Target, a DUF302 domain-containing protein from Gammaproteobacteria (possibly one domain of it): MRNTLVRYSLWLLGWLTFFSLPSQATILTELLSPFSFEETQQRIESKLLQSGMILFSCIDHSKAAEKVQMQLPKTLVLIYGNPKGGTPLMQKYPLLALDLPLRVLLREDSKKNTWVVFYGVDSLVANHNIKPAEIAVLNRSEQLIRSVLEKEKNLQ

Starting design, an 89-residue minibinder: DDDDYDDYLYKRLEYLFDKFAETDPLVAIIINIAINVIYNDYYDYDYRKDVLKRLGIKSEDDLKDELKKYLDDDEFEIVMEVLRKIFRR

Modelled complex:
């Protein structure tokens, strides 16, 4: 005599995993420059200007520190943008005006390496829920900065 | 209107920038510095001068010599009208 009992337990539904979404906090992009601090600055300024950007300001924090008899390694912020690209974005995403015009930080570390630091496109998109169809202006701005930091290929 | 002349200068400078942007980087950069000056009314002329100096343009005469390589007399005067302010402030 064969006894076959098929019972399904519903207690397996207790496998609740807490899915933690990754933090959408501001993400800094930090790039090592192959150039000196001064050459990095000149190359970024020239690239932005050649591309038709406006250089609104240069805030030199290390010079400001010297004026109050304090020291910082070389540290400056370039403030740049293009109202032709930025204005349509702010019309759709008004709070983006807090993060525009764009900023790029140049800083020298204790080993005399030059770092280029900015909020990447992904950070701006996440903070403002910018739709993919509307990120091209921001992507181009980021690619301009990145292109400066590529070592020359042996282009003739 | 009083702002019509600045709009005229901006449109002329934008045309000149587009003309040189792909072929002659230094003169295109100089023209865009002029656009930056107009767009920002009064702004850090010392910073603009420092940018020019980093490009090898250390005086108004250096600026004139570079522009004359590329611009006719009318174009030259449009750019110089804006940029001489940087060296004369």
């Amino acid at each position: 005599m064969r006894n076959t009992l098929v019972r399904y337990s519903l207690w397996l539904l207790g496998w609740l995993t807490f899915f933690s979404l990754p933090s959408q906090a501001t993400i800094l992009t930090e790039l090592l420059s192959p150039f000196s601090f001064e050459e990095t600055q000149q190359r970024i300024e020239s690239k932005l200007l050649q591309s038709g950007m406006i250089l609104f300001s240069c805030i030199d924090h290390s010079k400001a520190a010297e004026k109050v008899q304090m020291q910082l390694p070389k540290t400056l912020v370039l403030i740049y943008g293009n109202p032709k690209g930025g204005t349509p974005l702010m019309q759709k995403y008004p709070l983006l005006a807090l993060d525009l015009p764009l900023r790029v930080l140049l800083r020298e570390d204790s080993k005399k390496n030059t770092w280029v630091v900015f909020y990447g496109v992904d950070s701006l998109v996440a903070n403002h829920n910018i739709k993919p169809a509307e990120i091209a202006v921001l992507n181009r701005s980021e690619q301009l900065i990145r292109s400066v930091l590529e070592k020359e290929k042996n282009l003739q | 209107d009083d702002d019509d002349y600045d709009d005229y200068l901006y449109k002329r400078l934008e045309y000149l920038f587009d003309k040189f942007a792909e072929t002659d980087p230094l003169v295109a950069i100089i023209i865009n510095i002029a656009i930056n000056v107009i767009y920002n009314d009064y702004y850090d002329y010392d910073y603009r001068k420092d940018v020019l100096k980093r490009l090898g343009i250390k005086s108004e005469d250096d600026l004139k010599d570079e522009l004359k390589k590329y611009l006719d007399d009318d174009e030259f005067e449009i750019v110089m009208e804006v940029l001489r302010k940087i060296f004369r402030r």

The site runs from a target helix bearing Gln42, Glu45, Leu49 and Gln50, through a loop at Gly52 and Met53, into a strand spanning Ile54 to Cys58, with Pro83 and Lys84 nearby. The binder's second helix supplies the centre of the interface: Ile29 and Ile33 cover target Leu49, Asn32 and Asn36 hydrogen-bond to the target backbone, and Tyr39 rests on hydrophobic side chains. Its first and third helices line the flanks.

Nothing here is measured in a lab: every structure and every outcome is a model's prediction. Each variant is made from the best design so far, called the parent, and compared with it. All mutations are in the binder.

Q: What does Glu14Gln/Phe17Met/Tyr47Glu do to the starting design?

A: Predicted affinity decreases sharply, and the parent stays. Neutral Gln14 gives up the salt bridge to target Lys84, while Met17 keeps contact with target Gly52 but loses Gln50. Glu47 trades the tyrosine's hydrogen bond to target Glu45 for one to the backbone of Cys58, and may be repelled by Glu45. Binder Asn36 and Tyr39 also lose contacts, so the harm seems widespread and cannot be pinned on one mutation.

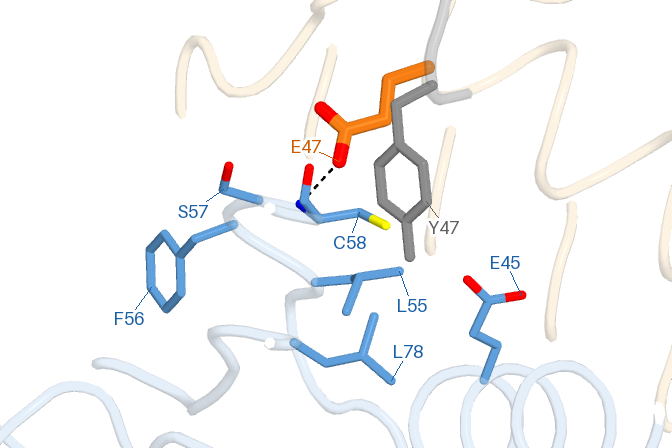
Tyr47Glu near target Glu45, Ser57 and Cys58, with the old side chain gray, the new one orange and target residues blue. The close-ups each come from a single predicted structure, whose polar contacts are dashed; a bond that most other predictions lack is treated as absent in the text.

Q: How does Ala21Asn fare?

A: It is predicted to be tolerated, with no gain, and is not kept. Where alanine only grazes target Gln50, asparagine hydrogen-bonds to its backbone. Binder Pro25 loses its own contact with Gln50, however, so the changes may cancel.

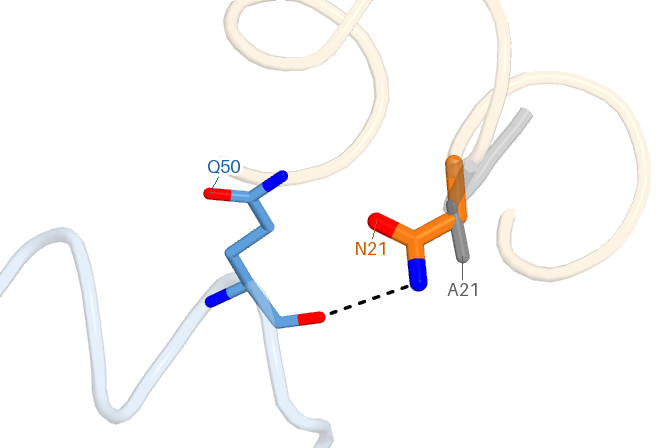
Ala21Asn beside target Gln50.

Q: What about Tyr43Asn?

A: This variant ranks higher and becomes the parent. Position 43 lies in a binder loop, and neither side chain has a lasting contact with the target, so the contacts do not explain the improvement.

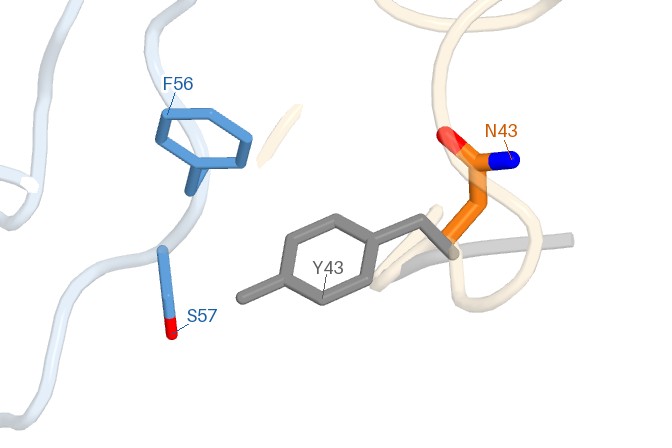
Tyr43Asn, shown with target Phe56 and Ser57.

Q: What follows from Pro25Gln/Asn32Met/Asn36Tyr?

A: By the model, the variant is far less likely to bind, and it is discarded. It cannot be placed reliably on the target. In the parent, Pro25 touches target Gln50, and the asparagines hydrogen-bond to the backbone of target Leu49, Met53 and Leu55. Methionine lacks their amide and tyrosine is much bulkier, so disruption of this close polar fit is a plausible cause.

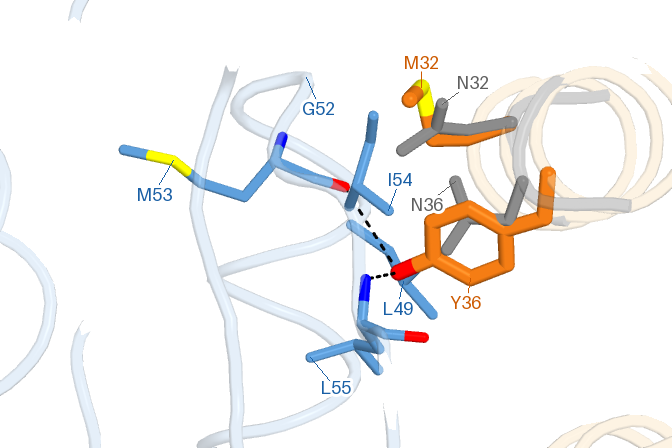
Asn36Tyr and Asn32Met with target Leu49 and Gly52 through Leu55.

Q: How does Tyr10Asp/Phe17Met/Arg48Tyr compare with the parent?

A: It ranks lower and is dropped. Tyr10 only brushes target Lys84, so Asp10 has little contact to lose, and Tyr48 preserves the arginine's hydrogen bond to the backbone of target Leu55. Met17 again loses target Gln50, and binder Tyr47 comes away from target Ser57. Thinner packing on the flanks may be responsible, though no mutation is isolated.

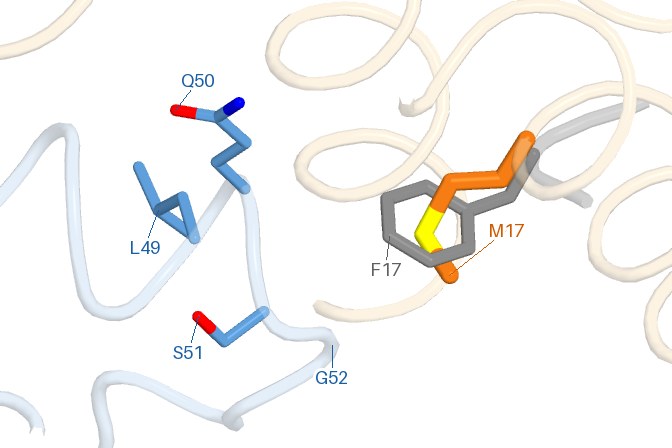
Phe17Met beside target Leu49 through Gly52.

Q: What is the effect of Tyr15Glu/Asn40Leu/Val51Ile?

A: Predicted affinity increases, and all three mutations join Asn43 in the new parent. Asn40, in the loop after the second helix, hardly reaches target Ile54 and Phe56, whereas leucine settles against both. In the third helix, the slightly larger Ile51 turns a marginal contact with target Leu49 into steady packing. Binder Asn36 also gains a hydrogen bond to the backbone of target Met53, while position 15 stays off the interface. Better burial of hydrophobic target surface is the likely benefit, but the credit belongs to the set.

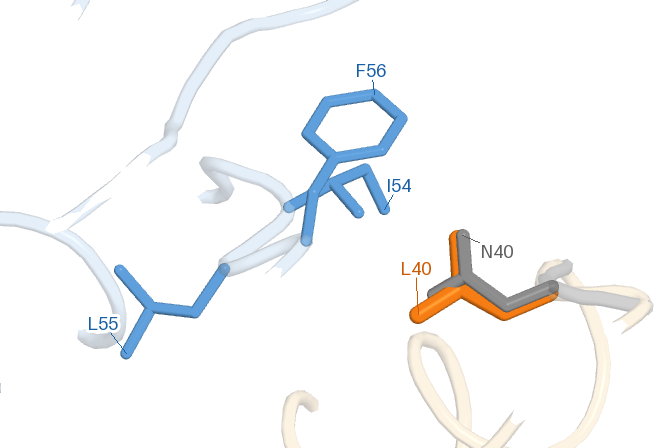
Asn40Leu with target Ile54, Leu55 and Phe56.

Q: What happens with Ile29His/Asn36Arg/Arg54Leu?

A: The combination is predicted to be very damaging and is not kept. The model finds no dependable bound arrangement, leaving only the parent's contacts to reason from. Ile29 lies against target Ser46, Leu49 and Gln50, Asn36 bonds to the target backbone, and Arg54 forms a salt bridge with target Glu45. A polar ring, a long charged chain and an uncharged leucine could each upset the respective interaction.

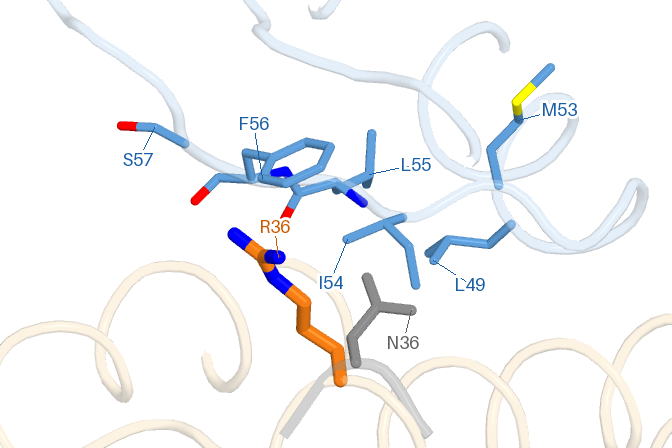
Asn36Arg, overlaid on the parent's pose, with target Leu49 and Met53 through Ser57.

Q: Where does Leu16Ile/Ala21Met/Asp61Glu rank?

A: It ranks about level with the parent, which stays. Positions 16 and 61 receive conservative substitutions and have no steady contact with the target before or after. Met21 is longer than alanine but still only skims target Gln50 and Ser51, apparently burying too little to matter.

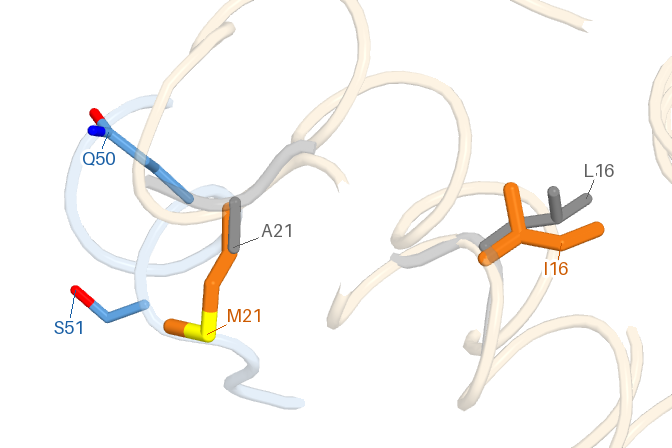
Ala21Met and Leu16Ile, shown with target Gln50 and Ser51.

Q: And Phe17His/Ala21Met/Asp74Glu?

A: Predicted affinity is essentially unchanged, and the parent is retained. His17 replaces phenylalanine's packing against target Gln50 and Gly52 with a hydrogen bond to the Gln50 backbone. Met21 touches target Ser51 and bonds to Gln50 through its own backbone, while position 74 remains out of contact. The new hydrogen bonds may merely repay the lost packing.

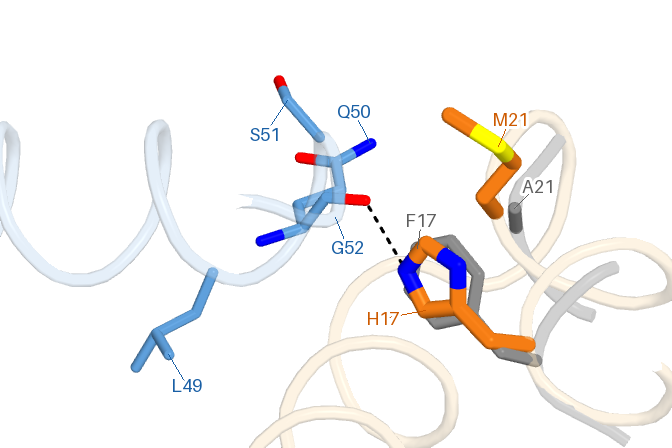
Phe17His and Ala21Met beside target Leu49 through Gly52.

Q: What does Phe17His do alone?

A: The model finds it about as likely to bind as the parent, and it is not adopted. His17 again bonds to the backbone of target Gln50, and the backbone bond from binder position 21 forms even with alanine there. A polar ring can evidently stand in for phenylalanine, perhaps because it stays engaged with Gln50, which Met17 does not.

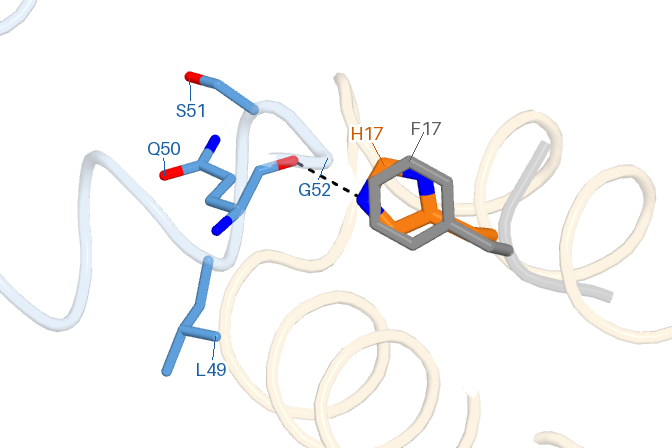
Phe17His with target Leu49, Gln50, Ser51 and Gly52.

Q: How does Phe17Asn/Tyr39Ala/Asp72Ser turn out?

A: It ranks far lower and is set aside. Asn17 loses the ring's contacts with target Gln50 and Gly52 and makes no steady replacement. Tyr39 spans target Ile54, Phe56 and Pro83, whereas alanine scarcely reaches Ile54. Position 72 lies in a loop off the interface. Removing both rings probably leaves too much target surface uncovered, although their shares cannot be separated.

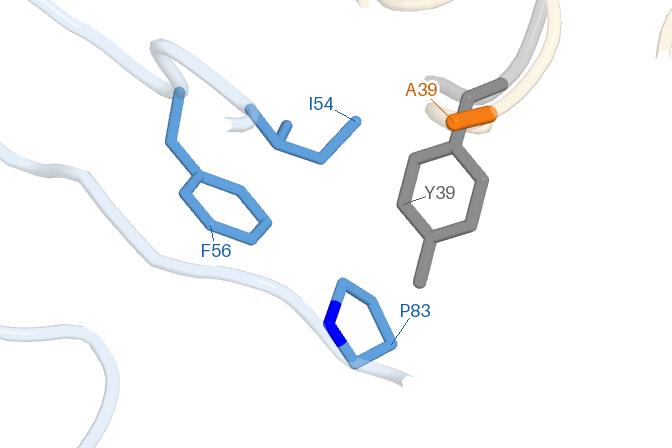
Tyr39Ala with target Ile54, Phe56 and Pro83.

Q: What comes of Tyr10Phe/Asn32His/Arg48Lys?

A: Predicted affinity decreases, so the parent stands. His32 still lies against target Leu49 and Gly52 and bonds to the Met53 backbone, but the backbone bond to Leu49 moves to Gly52. Neighbouring binder Asn36 loses its bond to target Met53, suggesting that the larger ring disturbs the central network. Lys48 also lacks arginine's bond to target Leu55, and Phe10 loses a faint contact with target Lys84.

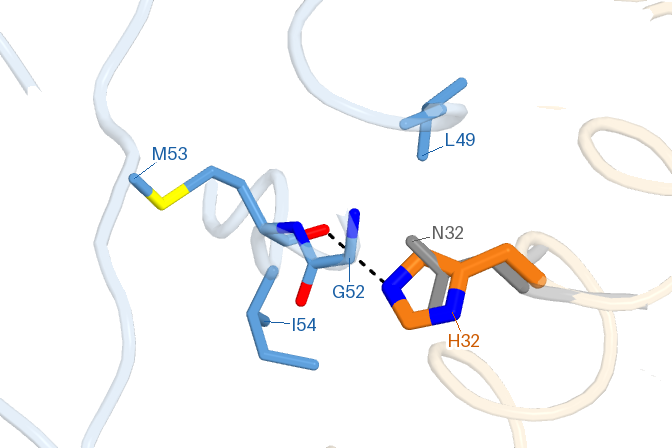
Asn32His with target Leu49, Gly52, Met53 and Ile54.

Q: How does the design respond to Ile35Val?

A: The mutation is predicted to be tolerated, without benefit, and is not carried forward. Although position 35 belongs to the central helix, neither residue engages the target, so trimming a methyl group presumably changes little.

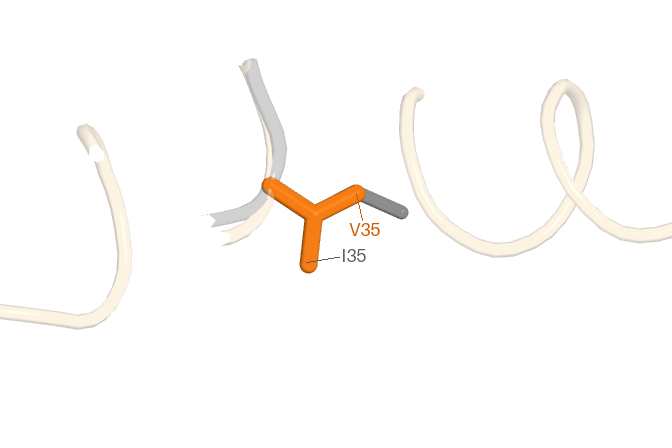
Ile35Val, with no target residue near enough to draw.

Q: What is predicted for Phe17His/Asn32Leu/Ile33Lys?

A: This variant is much less likely to bind, by the model, and is dropped. Its position on the target is too uncertain to read contacts from. Since Phe17His alone is tolerated, suspicion falls on the other mutations. The Leu32 side chain cannot make asparagine's hydrogen bonds, and Lys33 brings a charge to where isoleucine covers hydrophobic target Leu49.

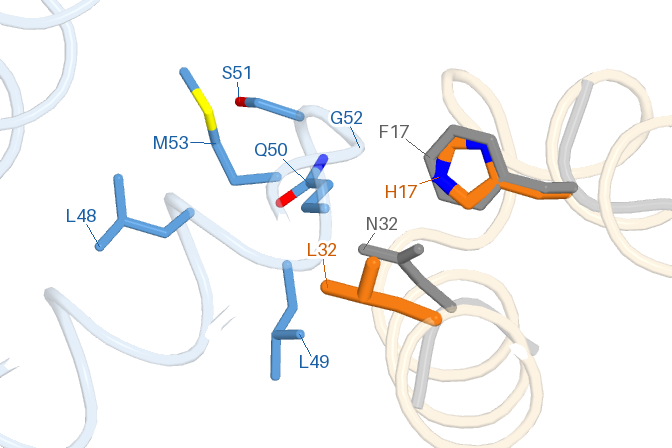
Asn32Leu and Phe17His, overlaid on the parent's pose, with target Leu48 through Met53.

Q: How does Asn32Leu/Arg48Trp/Arg54Tyr fare?

A: It ranks far below the parent, which stays. Leu32 keeps the packing against target Leu49 and Gly52 but makes no bonds to the backbone. Trp48 leans on target Leu49 and Leu55 in place of arginine's hydrogen bond, and Tyr54 touches target Gln42 but loses the salt bridge to Glu45. All three still reach the target, which suggests that packing cannot replace this set of polar interactions.

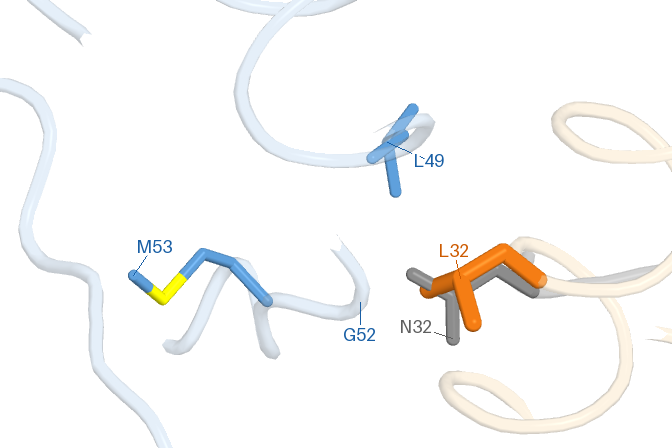
Asn32Leu with target Leu49, Gly52 and Met53.

Q: What does Ile29Leu/Asn36Gln/Arg48Tyr do?

A: Predicted affinity decreases steeply, and the variant is not kept. Leu29 touches the same target residues as isoleucine, and Tyr48 retains the bond to the backbone of target Leu55. Gln36, one methylene longer than asparagine, keeps the backbone bond to target Met53 but misses Leu55. Binder Leu40 also loses target Phe56. Side-chain length at position 36 may be critical, though it is not tested alone.

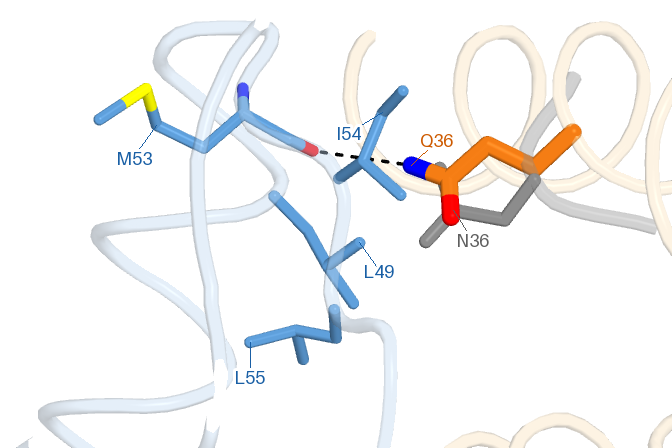
Asn36Gln with target Leu49, Met53, Ile54 and Leu55.

Q: What about Arg48Phe by itself?

A: It ranks about the same, and the parent is retained. Phenylalanine loses the backbone hydrogen bond and only grazes target Leu55, while binder Tyr47 gains packing there and binder Ile51 meets target Glu45. The arginine's bond therefore seems dispensable. This points toward the accompanying mutations in the earlier variants that alter position 48, although those carry different side chains there.

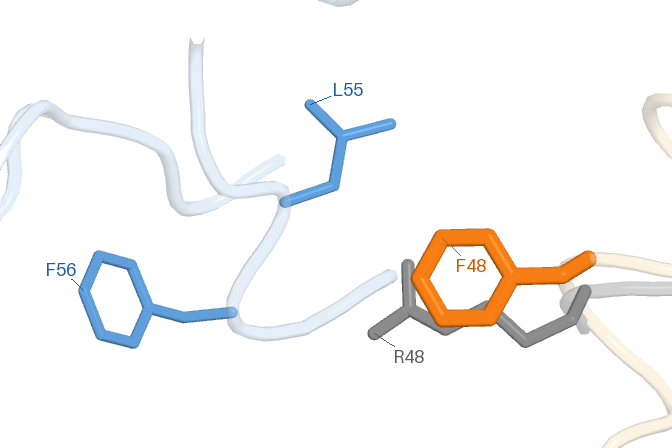
Arg48Phe beside target Leu55 and Phe56.

The best design overall carries Tyr15Glu/Asn40Leu/Tyr43Asn/Val51Ile, ranks far above the start and has a confidently predicted interface: DDDDYDDYLYKRLEELFDKFAETDPLVAIIINIAINVIYLDYNDYDYRKDILKRLGIKSEDDLKDELKKYLDDDEFEIVMEVLRKIFRR

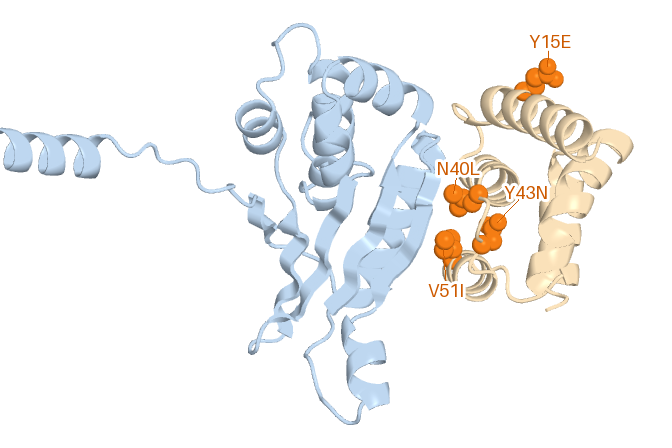
The final complex, with the target pale blue, the binder pale orange and side chains that differ from the start as orange spheres.

Against this target, the predictions favor a binder with short amides at the centre and hydrophobic side chains around them. Binder Asn32 and Asn36 bond to the backbone of target Leu49, Met53 and Leu55. Every variant replacing either ranks lower, though always alongside other mutations. Around them, the favored design covers target Leu49 with aliphatic Ile29, Ile33 and Ile51, and target Ile54 and Phe56 with aromatic Tyr39 and aliphatic Leu40.

On the flanks, it keeps acidic Glu14 opposite target Lys84, basic Arg54 and hydrogen-bonding Tyr47 opposite target Glu45, and a ring at position 17, where phenylalanine or histidine can engage target Gln50. Asparagine is favored over tyrosine at binder position 43 for reasons the contacts do not show, while positions 21, 35 and 48 each accept some substitution without gain. The predictions argue against combinations that lengthen the central asparagines or remove their amides, put polar or charged groups at binder positions 29 and 33, strip the rings from positions 17 and 39, or give up the flanking salt bridges.